The starting design was a nanobody modelled against a HicA family toxin from a type II toxin-antitoxin system. All structures and binding effects described here came from computation, and none was measured. Residues are numbered sequentially along each chain, with no antibody numbering scheme.

Target sequence: MSRLNPCKRRDFIKKLRKLGFEQPRSGTRHQFMIYQQYRLTIPSNSEYSVPQLKMMIKEVENIMSREITIDEWNEL

Starting nanobody: QVQLAESGGGLVQPGGSLRLSCSASGGIDSFNIMGWYRQAPGKQRELVASILITGKGKTNYADSVKGRFTISRDNVEKRVYLEMNNLKPEDTAVYYCNAILDGTHYWGQGTQVTVSS

Predicted complex (target, then binder):
Amino acid sequence: MSRLNPCKRRDFIKKLRKLGFEQPRSGTRHQFMIYQQYRLTIPSNSEYSVPQLKMMIKEVENIMSREITIDEWNEL
Amino acid sequence: QVQLAESGGGLVQPGGSLRLSCSASGGIDSFNIMGWYRQAPGKQRELVASILITGKGKTNYADSVKGRFTISRDNVEKRVYLEMNNLKPEDTAVYYCNAILDGTHYWGQGTQVTVSS
Repeated sequence: MSRLNPCKRRDFIKKLRKLGFEQPRSGTRHQFMIYQQYRLTIPSNSEYSVPQLKMMIKEVENIMSREITIDEWNEL
Repeated sequence: QVQLAESGGGLVQPGGSLRLSCSASGGIDSFNIMGWYRQAPGKQRELVASILITGKGKTNYADSVKGRFTISRDNVEKRVYLEMNNLKPEDTAVYYCNAILDGTHYWGQGTQVTVSS
């Protein structure tokens, strides 16, 4: 059974690149990544806990208008 | 100069089947993800199905097509296919092949699928 694990920031960024997000850009306080016309703020912590990652993946899903299953996320 | 080419669209009756094919110049092995999107008149382009090109080839489907459509890849012919079964009038759209490599999206020209009696 697949489960979500904590994710390092660098790995989160790499997975988003594979999903079609552009490379990270610097904002005033945080990096952000762009998907088409939408921005996603990339929190500065080096690792994301499972609760934080769930919230971030949900935002990615909303931006992309697309579901991302746990199996898909883990395989990215 | 990545170029994607779709084929297999056409007119079918409700309940019918079609198989879409997508090829890429230089093959498909370098992409992260390939998939199919569709766009009906007056609607936004939506994901239909996707397949990871690396790893175990995990697939993802829109709820509206689950159980009726199957995405697959052929590593020998270097193509991605969409098998569409039990087609319904609401499946009528232009279907676009999509490939993603490190934040860049590549799109085909689109192939028309029309489901009508």

The nanobody covered two neighbouring areas of the toxin. CDR1 and CDR3 sat at the end of the target helix carrying R17, K18 and L19. Binder N32 lay against K18, I33 against L19, I100 against L19 and G20, and H105 against G20 and Y35. The backbones of binder D102 and G103 hydrogen-bonded to R17.

CDR2 and the nearby framework faced the target's R66 loop and an acidic helix bearing D71, E72 and E75. Binder L47 and S50 met R66, while L52, K56 and K58 gathered around E75, with K58 also forming a salt bridge to D71. Binder N60 hydrogen-bonded to E72 and the E67 backbone, and binder D63 lay near the like-charged E67.

Each trial mutated the template, meaning the best design up to that point, and was compared with it. The first template was the starting design.

## Trial 1: G55S and I100A

Together, G55S in CDR2 and I100A in CDR3 reduced predicted binding. G55 had only grazed target E75, whereas I100 had rested against target L19 and G20. Serine restricts a backbone more than glycine does, and alanine offers less hydrophobic surface than isoleucine. The variant could not be placed reliably on the target, and neither mutation could be blamed individually.

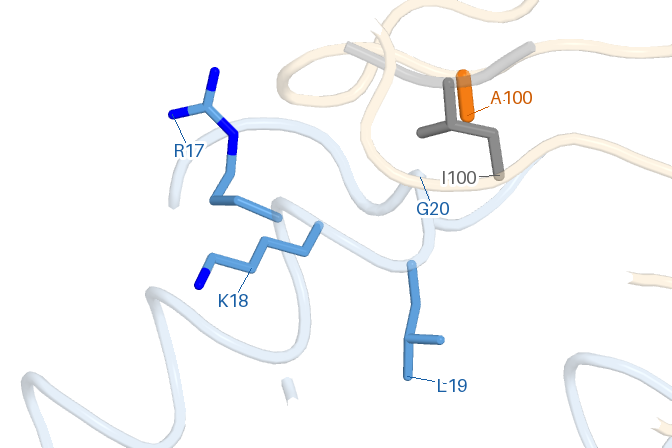
I100A beside target R17, K18, L19 and G20, with the old side chain in gray, the new one in orange and target residues in blue. Each close-up shows one of several predicted models, with close polar atoms joined by dashes; the text follows the consensus of the predictions, so the two can differ.

## Trial 2: G103T

Predicted binding was reduced by G103T in CDR3. The glycine had formed a backbone-to-backbone hydrogen bond with target R17. No dependable pose emerged for the threonine variant, but a branched side chain may have been hard to fit where the two main chains came so close.

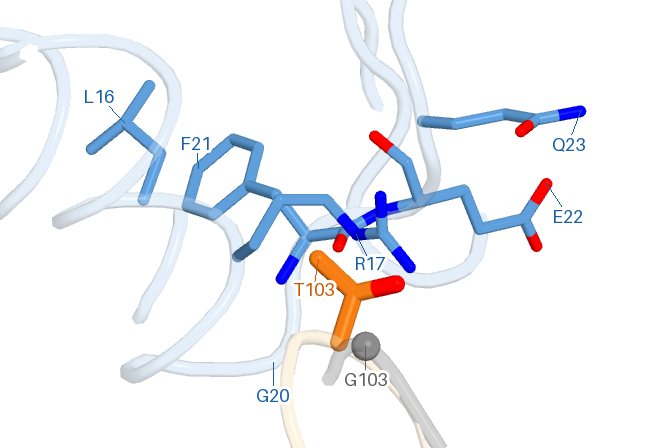
G103T, with the variant laid onto the earlier design's pose, near target R17, G20, F21 and E22.

## Trial 3: I33Q

The CDR1 mutation I33Q reduced predicted binding. Isoleucine had made a hydrophobic contact with target L19, and glutamine's polar amide was probably a poor partner for that leucine. The variant's placement was too uncertain to show new contacts.

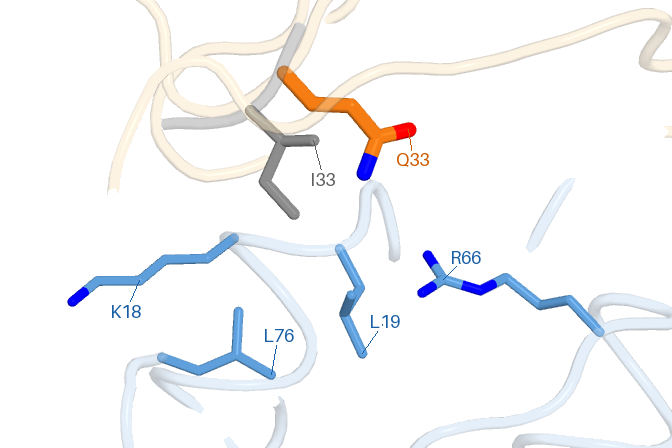
I33Q with target K18, L19, R66 and L76.

## Trial 4: I33S

With I33S, predicted binding was also reduced, and the model found no convincing pose. Serine is both small and polar, so it would likely have left uncovered the part of target L19 that isoleucine had shielded.

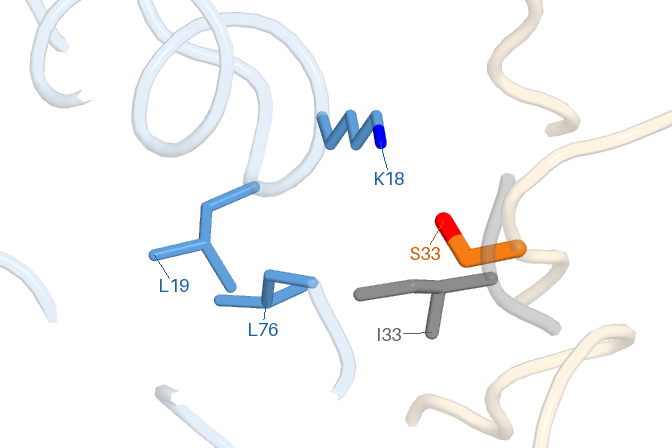
I33S with target K18, L19 and L76.

## Trial 5: D102L

Introducing D102L into CDR3 reduced predicted binding. The aspartate had hydrogen-bonded to target R17 through its backbone, which leucine could in principle have done too. The variant's position on the target was uncertain, and the contacts did not explain the loss.

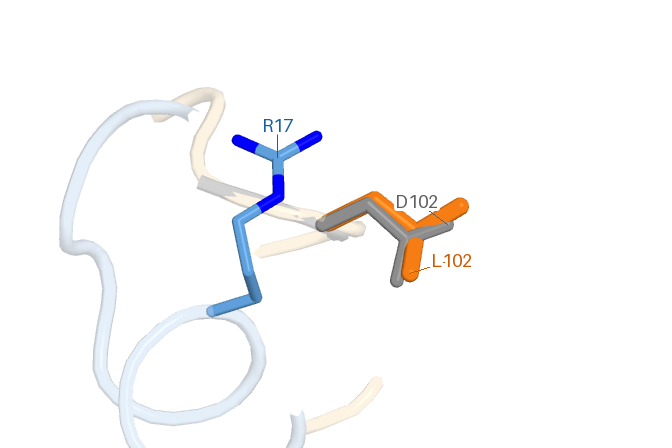
D102L next to target R17.

## Trial 6: G103D

G103D reduced predicted binding. An aspartate might seem a natural partner for target R17, but no trustworthy pose was obtained. As with threonine, adding a side chain may have disturbed the close backbone approach that glycine allowed.

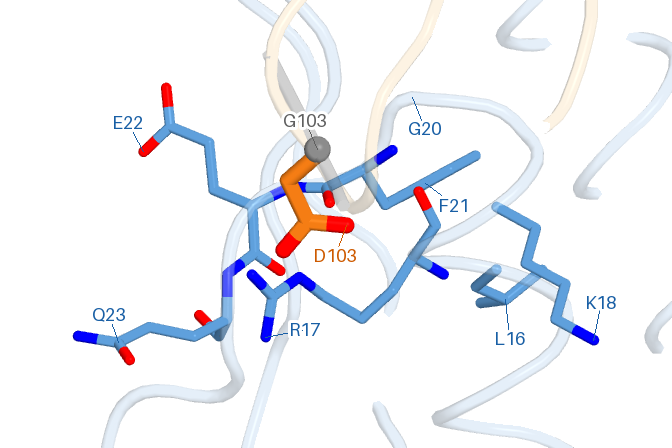
G103D, with the variant laid onto the earlier design's pose, near target R17, K18, G20 and E22.

## Trial 7: D102Y

Predicted binding was essentially unchanged by D102Y. Tyrosine preserved the backbone hydrogen bond to target R17 and also lay against R17 and K18, whose long side chains can accommodate an aromatic ring. The position evidently did not require a negative charge, though the added contact brought no clear benefit. The starting design remained the template.

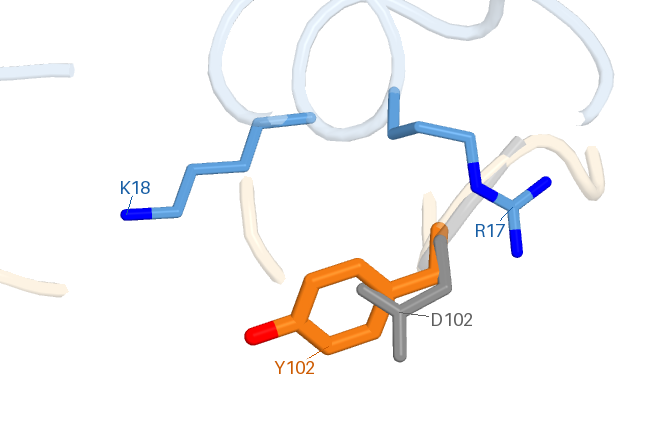
D102Y alongside target R17 and K18.

## Trial 8: K58I

K58I in CDR2 greatly improved predicted binding. Lysine had touched target D71 and E75, with a salt bridge to the first and a backbone hydrogen bond to the second. Isoleucine gave up both bonds and nestled against D71, E72 and E75.

Even an acidic helix presents nonpolar surface, on the carbon stems of its side chains. A compact hydrophobic residue probably covered that surface better than a flexible lysine, whose salt bridge may have been worth little in competition with water. K58I was carried into the template.

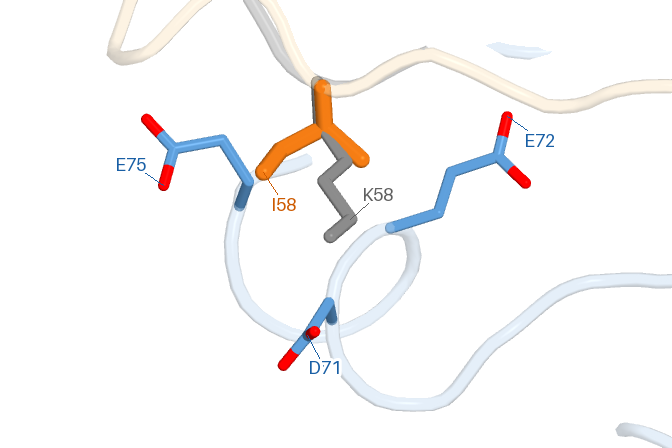
K58I against target D71, E72 and E75.

## Trial 9: I100R

Predicted binding was sharply reduced by I100R, and the variant had no reliable pose. The mutation replaced a hydrophobic contact to target L19 and G20 with a long, positively charged side chain. Crowding, or repulsion from nearby target R17 and K18, could account for the result.

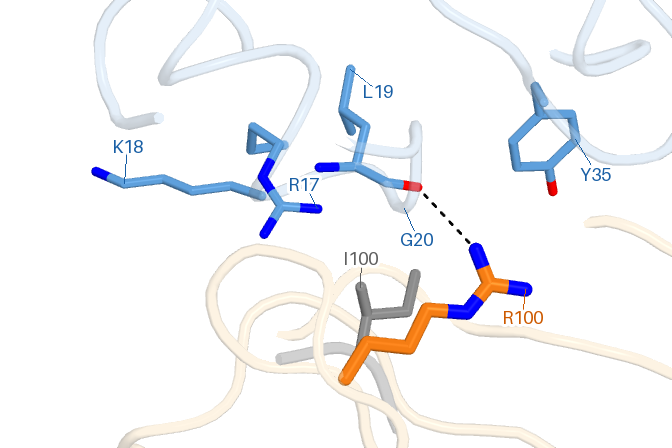
I100R with target R17, K18, L19, G20 and Y35.

## Trial 10: I33L

I33L left predicted binding about the same. Where isoleucine had sat firmly against target L19, leucine only brushed K18, L19 and R66. Set beside the glutamine and serine variants, this suggested that hydrophobic character mattered more here than exact shape. The template kept I33.

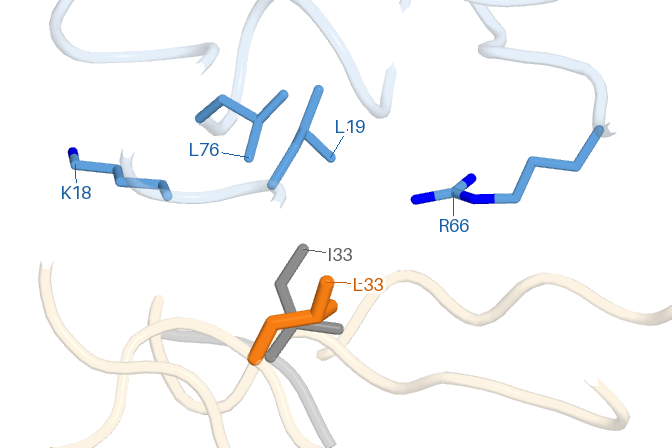
I33L with target K18, L19, R66 and L76.

## Trial 11: I58Y

Enlarging the CDR2 residue through I58Y reduced predicted binding. Tyrosine touched the same target residues as isoleucine, D71, E72 and E75, but its surroundings changed. Binder S50 lost its hydrogen bond to target R66, and binder L52 and K56 no longer rested against E75, although N60 gained contact with R66. The larger ring may have held the rest of CDR2 away from the target, and I58 was retained.

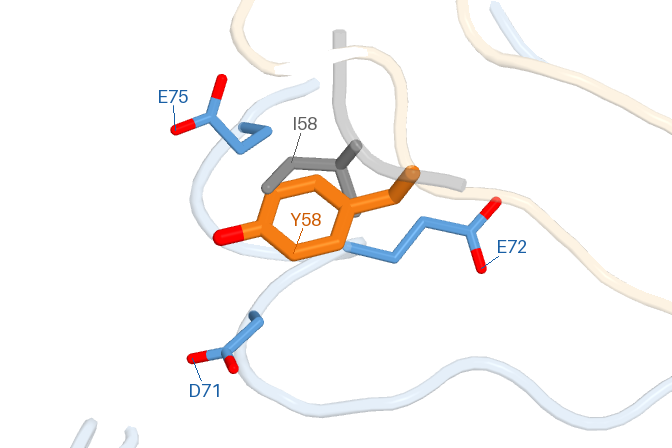
I58Y against target D71, E72 and E75.

## Trial 12: G55E and I100G

The combination of G55E and I100G improved predicted binding. G55 had lightly touched target E75, and the glutamate made no persistent target contact. At position 100, isoleucine's contact with target L19 and G20 gave way to a glycine that only skimmed K18 and L19.

Elsewhere, binder S50 gained a hydrogen bond to target E72, K56 formed a salt bridge with E75, and H105 reached Q36. Binder D102 lost its backbone hydrogen bond to R17, and H105 no longer lay against G20. The loops may have settled into a better fit, but neither mutation could be credited alone. Since the similar pair in trial 1 had gone the other way, a smaller residue at 100 was not a sufficient explanation. Both mutations entered the template.

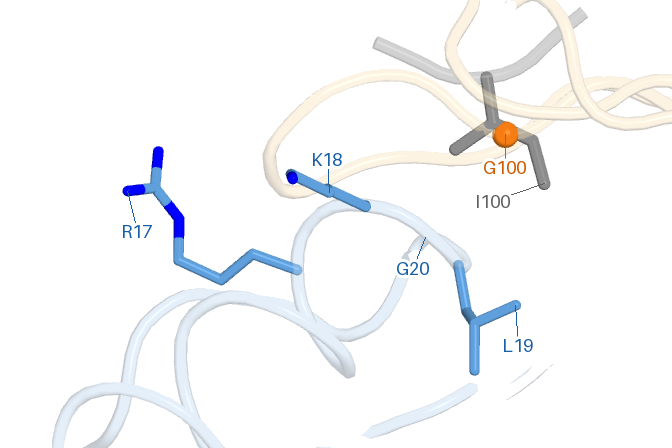
I100G with target R17, K18, L19 and G20.

## Trial 13: G103D

On the updated template, G103D strongly reduced predicted binding. The aspartate lay against target R17 and formed a salt bridge and a backbone hydrogen bond with it, but the nanobody shifted.

Binder Q44 and R45 gained hydrogen bonds to target Q37 and Q36 respectively, and N60 met R66. Meanwhile, binder I33 left target L19, S50 lost its bond to E72, and H105 lost a hydrogen bond to the G20 backbone. Making room for an attractive charge pair had apparently cost more across the interface than it returned.

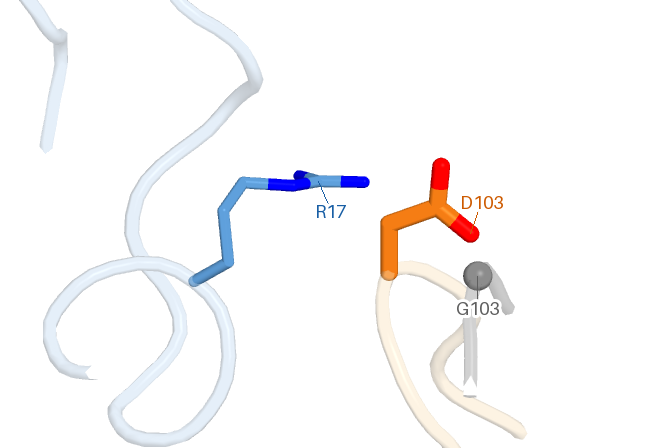
G103D at target R17, with the old binder laid onto the new pose.

## Trial 14: L101E

Predicted binding was improved by L101E in CDR3. Leucine and glutamate both made only glancing contact with target R17, K18 and G20, so direct contacts did not explain the gain. Longer-range attraction to the basic R17 and K18 may have helped, as might removing a poorly buried hydrophobic group. E101 was carried forward.

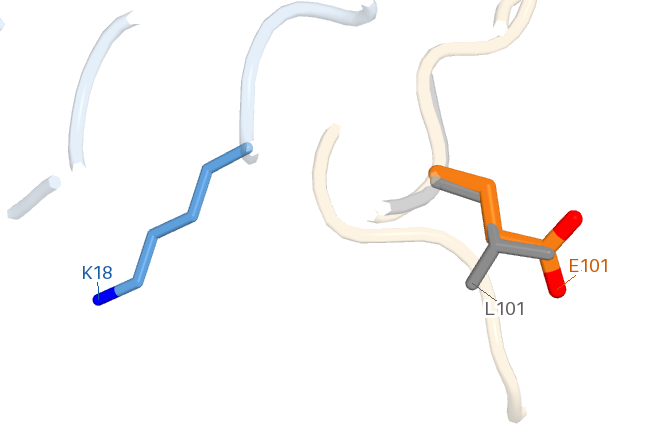
L101E near target K18.

## Trial 15: H105I

H105I, also in CDR3, improved predicted binding. Histidine had hydrogen-bonded to the target G20 backbone and rested against Y35 and Q36. Isoleucine dropped the bond but kept the other contacts, and binder framework residue W107 gained a hydrogen bond to Q36. An aliphatic side chain may have fitted the tyrosine's ring better while letting W107 approach. I105 joined the template.

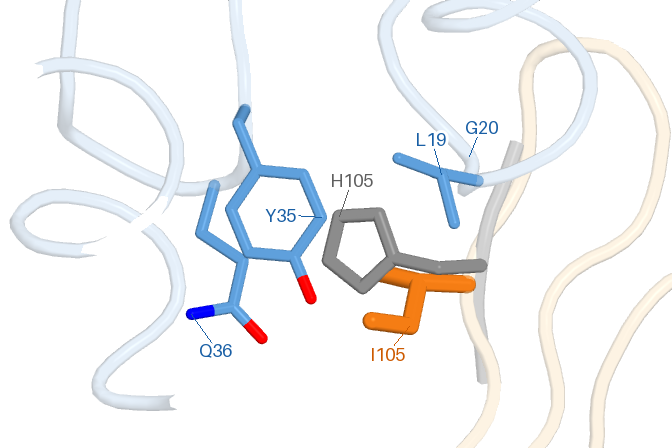
H105I with target L19, G20, Y35 and Q36.

## Trial 16: T54I

With T54I in CDR2, predicted binding was greatly reduced. The threonine had hydrogen-bonded to target E75, whereas isoleucine merely lay against it. Removing the hydroxyl probably left the carboxylate partly covered and short of a partner. The same target residue thus appeared to favor nonpolar contact from position 58 and a hydrogen bond from position 54.

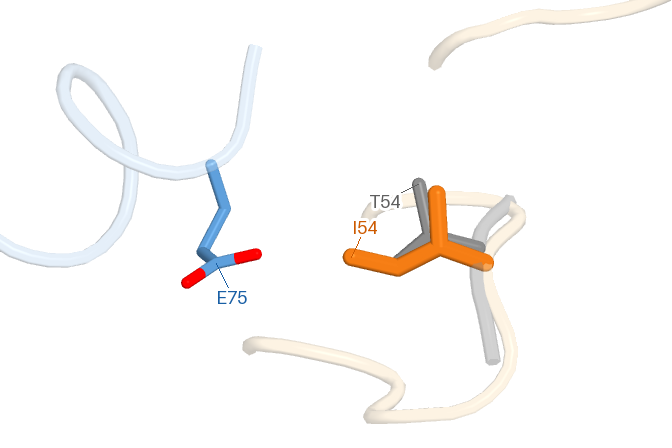
T54I next to target E75.

## Trial 17: G103H

G103H markedly reduced predicted binding. Histidine kept the backbone-to-backbone bond with target R17 and added contact and hydrogen bonds with R17 and Q23, while binder L52 reached target L76. However, binder Y37 lost its hydrogen bond to the target M64 backbone, N60 no longer rested on E72, and W107 lost its bond to Q36. As in trial 13, a side chain at 103 seemed to gain local contacts at the expense of the wider fit.

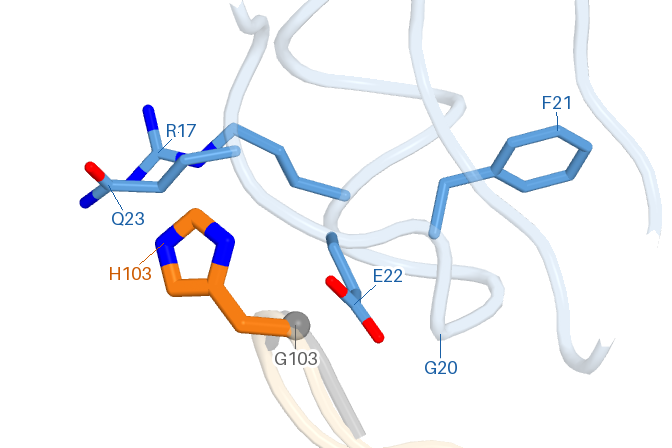
G103H with target R17, G20, F21, E22 and Q23.

## Trial 18: I33D

Predicted binding was heavily reduced by I33D, and no credible pose was found. A carboxylate in place of the isoleucine beside target L19 would have been costly to strip of water and could not supply the hydrophobic contact. That reading matched the losses with glutamine and serine and the tolerance of leucine.

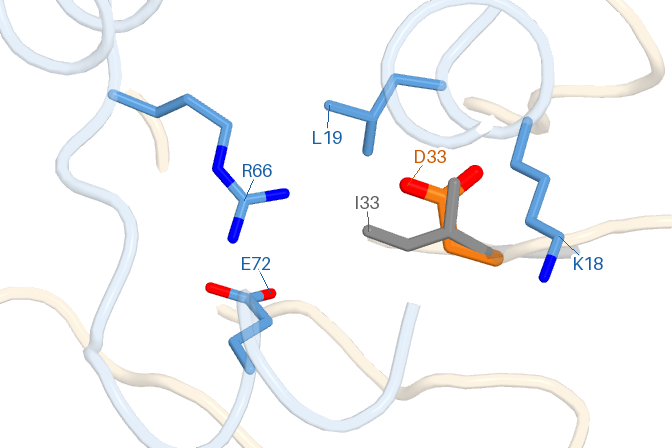
I33D, with the variant laid onto the earlier design's pose, near target K18, L19, R66 and E72.

## The final design and the target's preferences

The best design was the one from trial 15, carrying G55E, K58I, I100G, L101E and H105I. Its predicted binding was greatly improved over the start, and its interface was modelled with confidence.

Final nanobody: QVQLAESGGGLVQPGGSLRLSCSASGGIDSFNIMGWYRQAPGKQRELVASILITEKGITNYADSVKGRFTISRDNVEKRVYLEMNNLKPEDTAVYYCNAGEDGTIYWGQGTQVTVSS

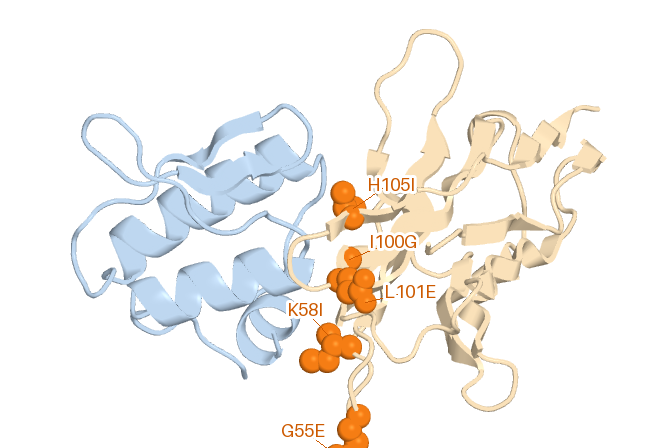
The whole final complex, with the target in pale blue, the binder in pale orange and side chains that differ from the start as orange spheres.

Along the target's acidic helix, the predictions favored a mixture of compact nonpolar contact and well-placed polar groups. Binder I58 covered D71, E72 and E75, with L52 beside it, while T54 hydrogen-bonded to E75 and K56 formed a salt bridge with it. Binder S50 and N60 bonded to E72 and the adjoining loop, where Y37 and L47 also made contact, although these positions were never varied.

On the other side, the predictions favored an aliphatic residue at binder position 33 against target L19, next to N32 at K18. They favored glycine at 103 for the backbone bond to R17, glutamate at 101 near that basic patch, and isoleucine at 105 against Y35 and Q36, with W107 bonding to Q36. Glycine at 100 and glutamate at 55 were supported only as a pair.

The changes to avoid, by these predictions, were polar or charged residues at 33, loss of the hydroxyl at 54, lysine or a bulky ring at 58, arginine at 100, leucine at 102, and every side chain tried at 103. A new salt bridge or hydrogen bond was a poor trade when the rest of the modelled interface loosened around it.